The target is a DUF493 domain-containing protein from Woeseiaceae.

Target sequence: MTDESLLEFPSDFPIKMIGQDSPEFRTLARTLVEKHTGVLPDSALQAAVSRNGRFVSITATITATSQQQLDDIYHELTAHEDVLMAL

Starting minibinder: NKMTSEEFEKKILELFKEYKKKGNSSDSLAAFYADKVEPLVKENPESMKKARKSIKEKIRKLR

Predicted complex (target, then binder):
């Protein structure tokens, strides 16, 4: 079974998003997730930048309420061109 | 493009599988992308364009 099939809700879930590092991308990453969760505290978001500074990974740790909520978030992250990858 | 979009997708998925297998939760995912993924994307821009959504859908399943 996959980890998704074993999730019990509510569940703390780390959503990882990769993009080119910019204030605009950092805001986008937060905004796309908050669309589905409501306002996240700054402590729920961590950023790590590549050594050359070109890329950032944003980890948004949310309290997921359902598999549908997670699926909706990832559907949106998949569709958005500025989100290079989402894990 | 140096390879087909199918070959490109397979290669990217293999890279992410290796990243997750090594337990890289403390390592910078952005550094991995910059060092291992970006060079392949730069050499295969049309393959990336064609495979982008499929890659992103499959990568979420690697969690």
């Amino acid at each position: 079974m996959t980890d998704e099939s074993l999730l019990e809700f509510p569940s703390d879930f780390p959503i990882k998003m990769i993009g080119q590092d910019s204030p605009e991308f950092r805001t986008l990453a937060r905004t796309l997730v908050e669309k589905h969760t409501g306002v996240l505290p700054d402590s729920a978001l961590q950023a790590a930048v590549s050594r050359n500074g070109r890329f950032v990974s944003i980890t948004a740790t949310i309290t997921a309420t359902s598999q549908q909520q997670l699926d909706d978030i990832y559907h949106e992250l998949t569709a958005h061109e500025d989100v290079l990858m989402a894990l | 493009n140096k390879m087909t979009s199918e070959e490109f997708e397979k290669k990217i998925l293999e890279l992410f599988k290796e990243y997750k297998k090594k337990g890289n939760s403390s390592d910078s995912l952005a550094a991995f992308y910059a060092d291992k993924v970006e060079p392949l994307v730069k050499e295969n821009p049309e393959s990336m364009k064609k495979a982008r959504k499929s890659i992103k859908e499959k990568i979420r399943k690697l969690r």

All structures and outcomes here are computed predictions, not experimental measurements.

## Round 1: F16Y+A34Q+R63M

Binder Phe16, in helix 1, rests against target Ile18, Met85 and Leu87. Ala34, in helix 2, touches target Phe55, while terminal Arg63 has no stable partner. Should the binder carry these swaps, its predicted affinity holds about steady, so the parent sequence stays. Gln34 hydrogen-bonds to target Ser50 and Met63 finds target Met1 and Leu87, but Tyr16 keeps only Met85. Gains and losses may cancel.

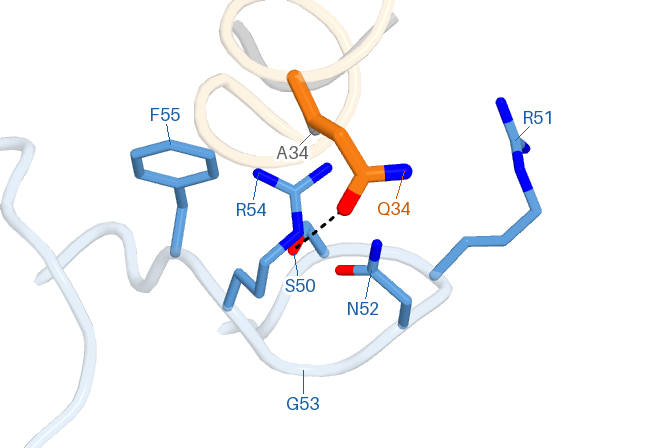
A34Q beside target Ser50 and Phe55, with the old side chain gray, the new one orange and target residues blue. The close-ups each come from a single predicted structure, whose polar contacts are dashed; the discussion ignores those that don't recur across predictions.

## Round 2: D35E+I59L

Binder Asp35 makes no lasting contact, and Ile59, in helix 3, lies against target Met85 and Leu87. It would seem that the pair leaves predicted affinity higher, and it becomes the parent sequence. The longer Glu35 forms a salt bridge with target Arg51, as does binder Asp27, while Leu59 keeps Met85. Charge pairing plausibly helps, though neither swap is tested alone.

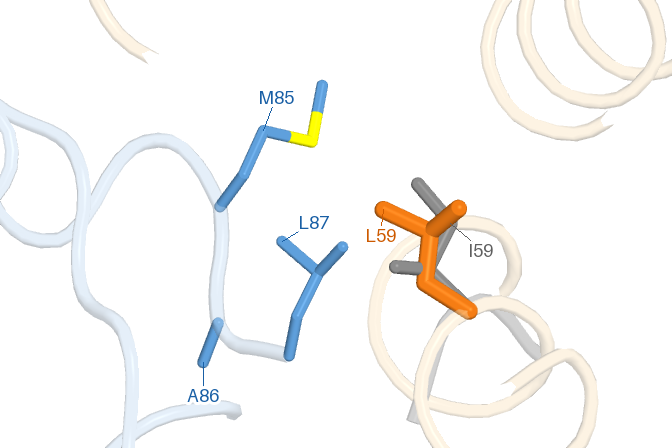
I59L beside target Met85 and Leu87.

## Round 3: K42Y+R60T

Binder Lys42 sits near the like-charged target Arg54. Arg60, in helix 3, forms salt bridges with target Glu4 and Asp71 and leans on Tyr74. The predicted effect on binding is detrimental. Tyr42 removes the charge clash but gains no partner, and Thr60 keeps only Tyr74. The lost bridges probably outweigh any relief.

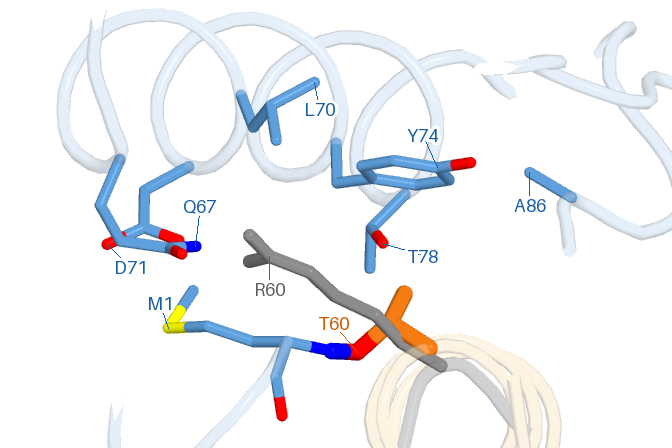
R60T with target Asp71 and Tyr74.

## Round 4: A34K+R63Q

Binder Ala34 touches target Phe55. In this parent sequence, Arg63 pairs with target Glu4 and contacts Met1, Thr2, Phe13, Tyr74 and Leu87. The change seems to hurt predicted binding. Gln63 lets go, and although Lys34 adds target Ser50, the bridges to target Arg51 vanish. A positive charge may be unwelcome beside this arginine-bearing loop.

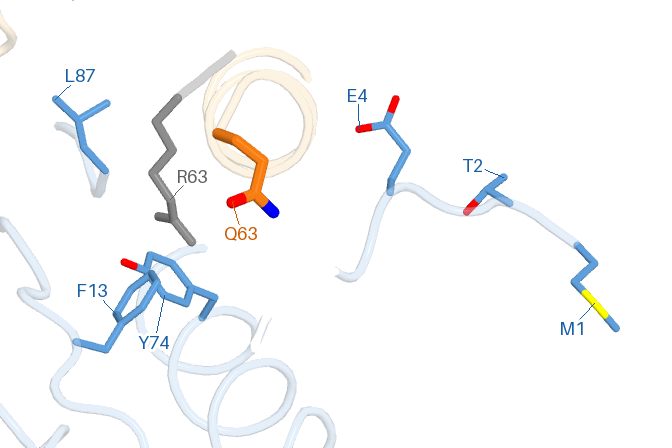
R63Q near target Glu4, Phe13 and Tyr74.

## Round 5: E38D+L59K

Binder Glu38, in helix 2, pairs with target Arg54 and touches Phe55, while Leu59 meets target Met85. These swaps make the binder bind far worse in the prediction. Asp38 retains both partners, and Lys59 even hydrogen-bonds to the backbone of target Ala86. The contacts do not explain the drop, though burying lysine's charge against target Met85 and Leu87 could be costly.

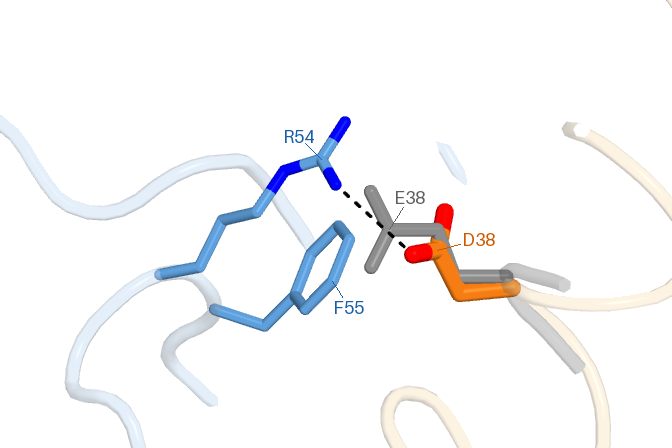
E38D with target Arg54 and Phe55.

## Round 6: V37F+R60I

Binder Val37 grazes target Met85, and Arg60 bridges to target Glu4 and Asp71. With both swaps, affinity is expected to fall, and the parent sequence stands. Phe37 sits more fully on Met85, but Ile60 holds only target Tyr74. Extra hydrophobic contact apparently cannot replace the charge pairs.

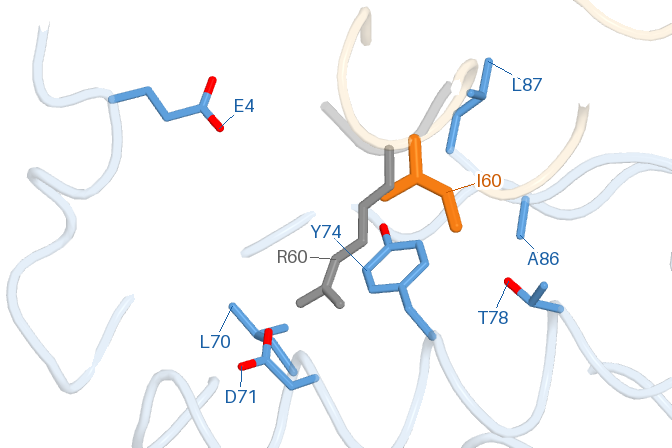
R60I among target Glu4, Asp71 and Tyr74.

## Round 7: N24H+Y33L+E38N

Binder Asn24, in a loop, has no regular partner. Tyr33, in helix 2, covers target Ile18, Phe55, Leu84 and Met85, and Glu38 pairs with target Arg54. Predicted affinity comes out far lower. No reliable bound arrangement emerges, so new contacts cannot be read. Shrinking the central aromatic side chain and removing a neighboring charge could both contribute.

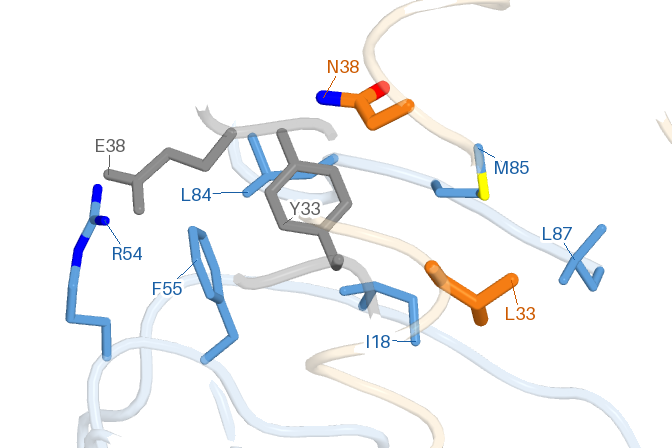
Y33L+E38N with target Ile18, Arg54, Phe55 and Met85.

## Round 8: A34I+R52M+R60L

Binder Ala34 touches target Phe55, and Arg60 pairs with target Glu4 and Asp71. Arg52, in helix 3, hydrogen-bonds to the backbone of target Thr78 and Ala79. The modelled effect on binding is strongly detrimental. The binder shifts, placing Ile34 against target Ser50, Arg51 and Phe55, Met52 on Leu84, and Leu60 along Tyr74, His75 and Thr78. Losing both arginines' polar bonds likely weakens helix 3's anchoring.

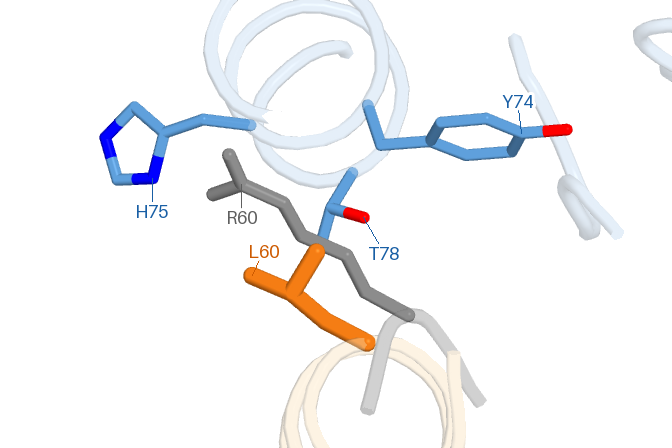
R60L near target Tyr74, His75 and Thr78, with the old binder laid onto the new pose.

## Round 9: E38D+K56Y+R63M

Binder Glu38 pairs with target Arg54, and Arg63 with target Glu4. Lys56, in helix 3, hydrogen-bonds to the backbone of target Leu77, Thr78, His80 and Val83. The change seems to hurt predicted binding badly. Asp38 keeps its bridge, Met63 retains only target Leu87, and Tyr56 bonds to the Val83 and Leu84 backbone. Tyrosine probably cannot match lysine's positive charge among the carbonyls where a target helix ends. However, E38D also appeared in round 5's large drop and may share the blame.

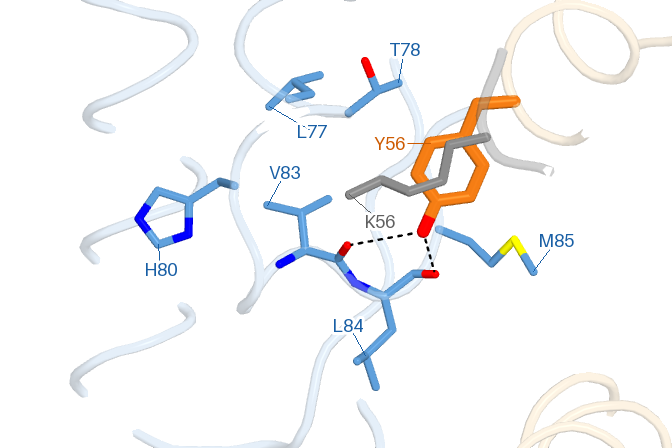
K56Y beside target Leu77, Thr78, His80 and Val83.

## Round 10: L29A+A31L

In helix 2, binder Leu29 lies across target Lys16, Ile18 and Leu87, while Ala31 brushes Ser50 and Arg51. This pair makes predicted binding far worse. Ala29 reaches only Ile18, and Leu31 settles on Arg51. Bulk added at the edge seems a poor trade for a gap over the target's strands.

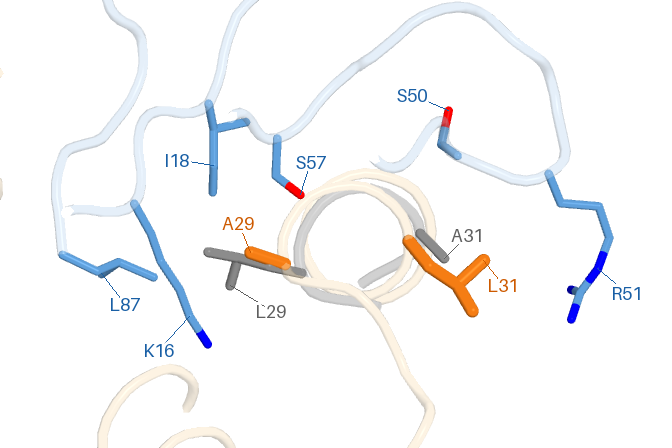
L29A+A31L with target Lys16, Ile18, Arg51 and Leu87.

## Round 11: E38K+R63Y

Binder Glu38 and Arg63 form salt bridges with target Arg54 and Glu4, respectively. Should both be swapped, predicted affinity falls. Lys38 keeps only target Phe55, and Tyr63 only target Leu87. Both bridges disappear, which likely explains the decline.

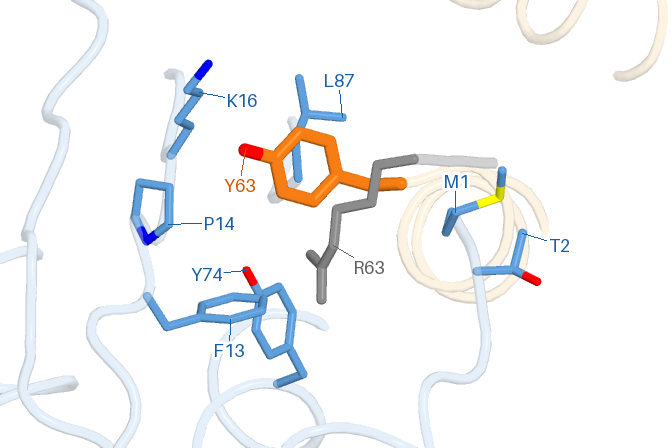
R63Y near target Phe13, Tyr74 and Leu87.

## Round 12: S28A+A31D+A34E

Along helix 2, binder Ser28 skims target Ala48 and Val49, Ala31 skims Ser50 and Arg51, and Ala34 touches Phe55. It would seem that these swaps leave predicted affinity higher, and all three enter the parent sequence.

Ala28 makes no lasting contact, but Asp31 hydrogen-bonds to the backbone of target Arg51. Glu34 bonds to target Ser50 and Asn52, and to the backbone of Asn52 and Arg54. Binder Asn24 and Ser26 also engage target Lys16, although the Arg51 salt bridges are lost. Carboxylates probably suit this loop's hydrogen-bond donors, an advantage that glutamine, lysine and isoleucine at position 34 did not show. No single swap can take the credit.

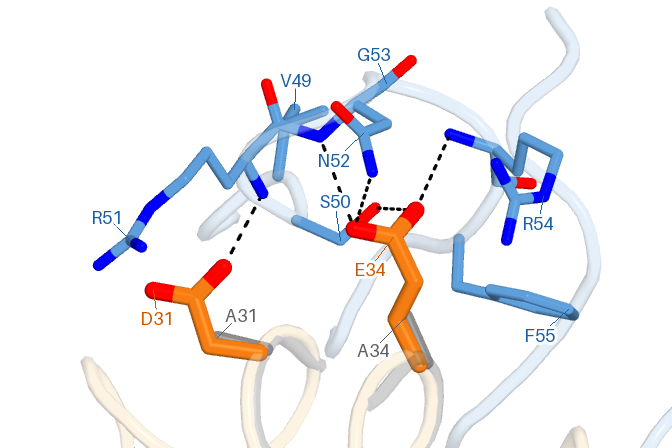
A31D+A34E along the target loop from Ser50 to Arg54.

## Round 13: S26D+L29G

Binder Ser26, early in helix 2, hydrogen-bonds to target Lys16 and Thr59. Leu29 covers target Lys16, Ile18, Ser57 and Leu87. The computed effect on binding is severely detrimental. Asp26 stays by Lys16 but loses Thr59, and Gly29 scarcely reaches Ile18. As in round 10, removing leucine probably leaves a cavity, and glycine may also loosen the helix.

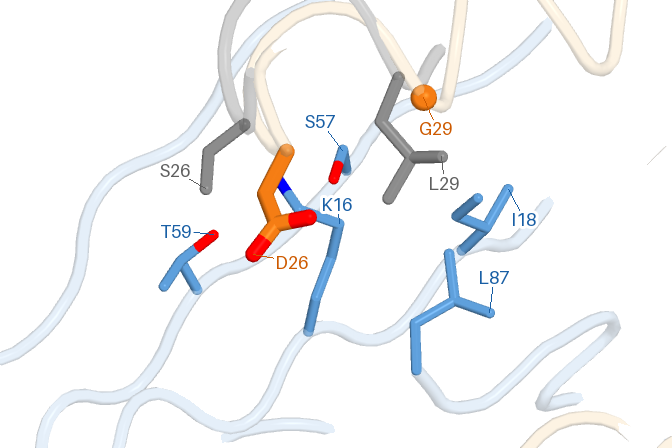
S26D+L29G with target Lys16, Ile18 and Thr59.

## Round 14: D31P+E38M+R52Y

Binder Asp31 bonds to the backbone of target Arg51, Glu38 pairs with Arg54, and Arg52 bonds to the Thr78 and Ala79 backbone. The change seems to hurt predicted binding greatly. All those bonds disappear, while Tyr52 moves to target Leu84 and Met85. The lost polar anchors are a likely cause, and proline may distort helix 2.

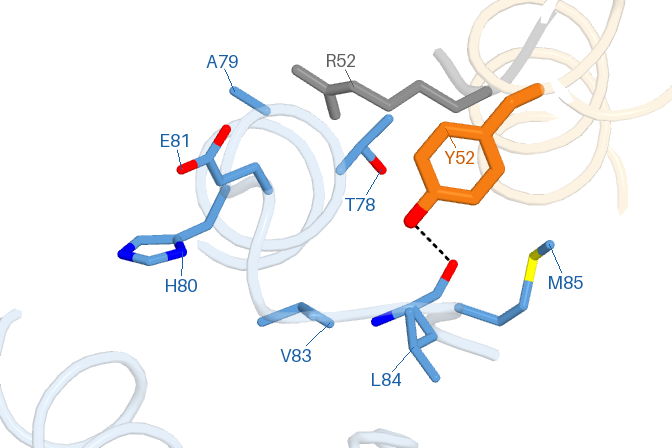
R52Y near target Thr78, Ala79, Leu84 and Met85.

## Round 15: N1M+S26D+D27A

Binder Asn1 is away from the interface, Ser26 bonds to target Lys16 and Thr59, and Asp27 grazes target Ala48. These swaps make the binder bind worse in the prediction. Asp26 gains a salt bridge with Lys16, but its Thr59 bond is gone, as are binder Asn24's bonds to Lys16. One charge pair may be worth less than the network it displaces.

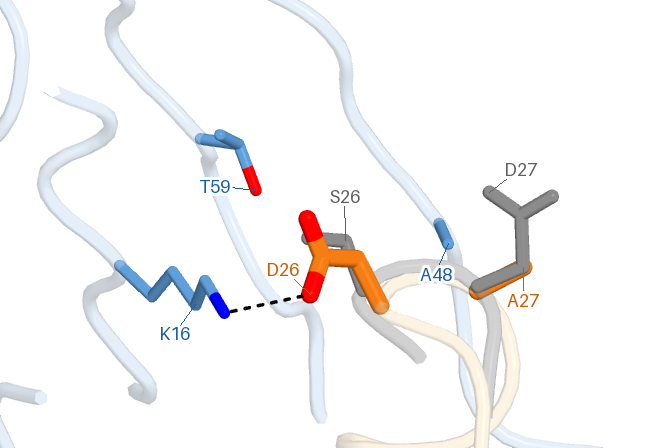
S26D+D27A with target Lys16, Ala48 and Thr59.

## Round 16: K50E+K53I+E57K

In helix 3, binder Lys50 has no stable partner, Lys53 rests on target Thr78, and Glu57 just reaches it. With these swaps, predicted affinity holds roughly steady, and the parent sequence stays. Ile53 and Lys57 meet Thr78 much as before, suggesting that these peripheral positions tolerate varied chemistry.

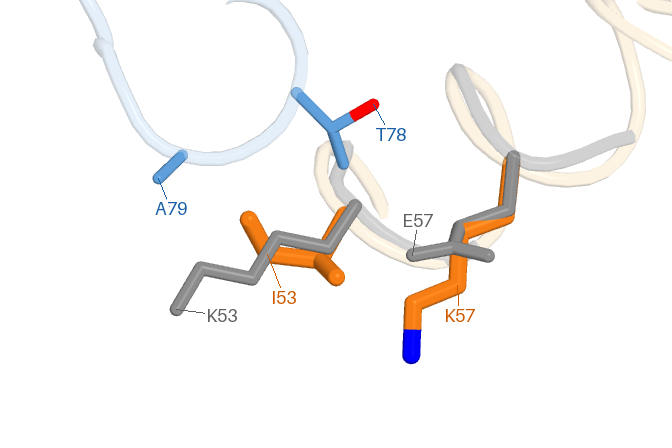
K53I+E57K beside target Thr78 and Ala79.

## The final design

The best design comes from round 12. It carries S28A+A31D+A34E+D35E+I59L and is predicted to bind better than the start, with a confidently modelled interface.

Final sequence: NKMTSEEFEKKILELFKEYKKKGNSSDALADFYEEKVEPLVKENPESMKKARKSIKEKLRKLR

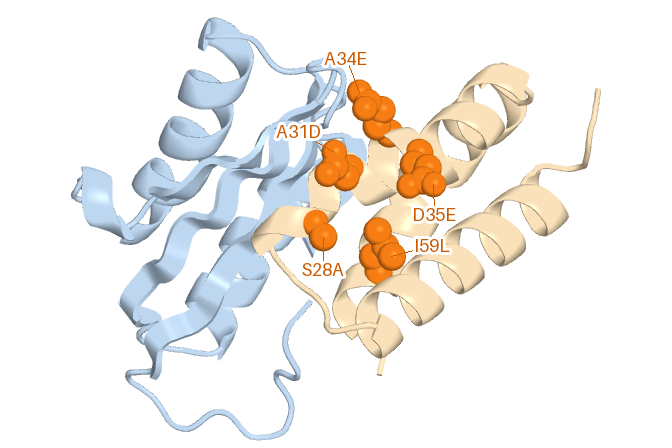
The final complex, with the target pale blue, the binder pale orange and side chains that differ from the start as orange spheres.

## What the target wants

The predictions favor a hydrophobic center ringed by polar anchors, although combined swaps leave individual contributions uncertain. Binder Phe16, Leu29, Tyr33, Ile55 and Leu59 cover the target patch around Ile18, Phe55, Met85 and Leu87, which suits large, uncharged side chains.

Along helix 2, the favored residues are Asp31 and Glu34 for the target loop from Ser50 to Arg54, Glu38 for Arg54 itself, and Ser26, with neighboring Asn24, for target Lys16. Along helix 3, they are positive: Arg52 and Lys56 for the backbone around target Thr78, and Arg60 for target Glu4 and Asp71. Binder Arg63 is less certain, since its contacts come and go.

The predictions argue against shrinking binder positions 29 or 33, putting lysine at 34 or 59, replacing Glu38, or trading the polar anchors for hydrophobic bulk. Positions 50, 53 and 57 appear to leave the most freedom.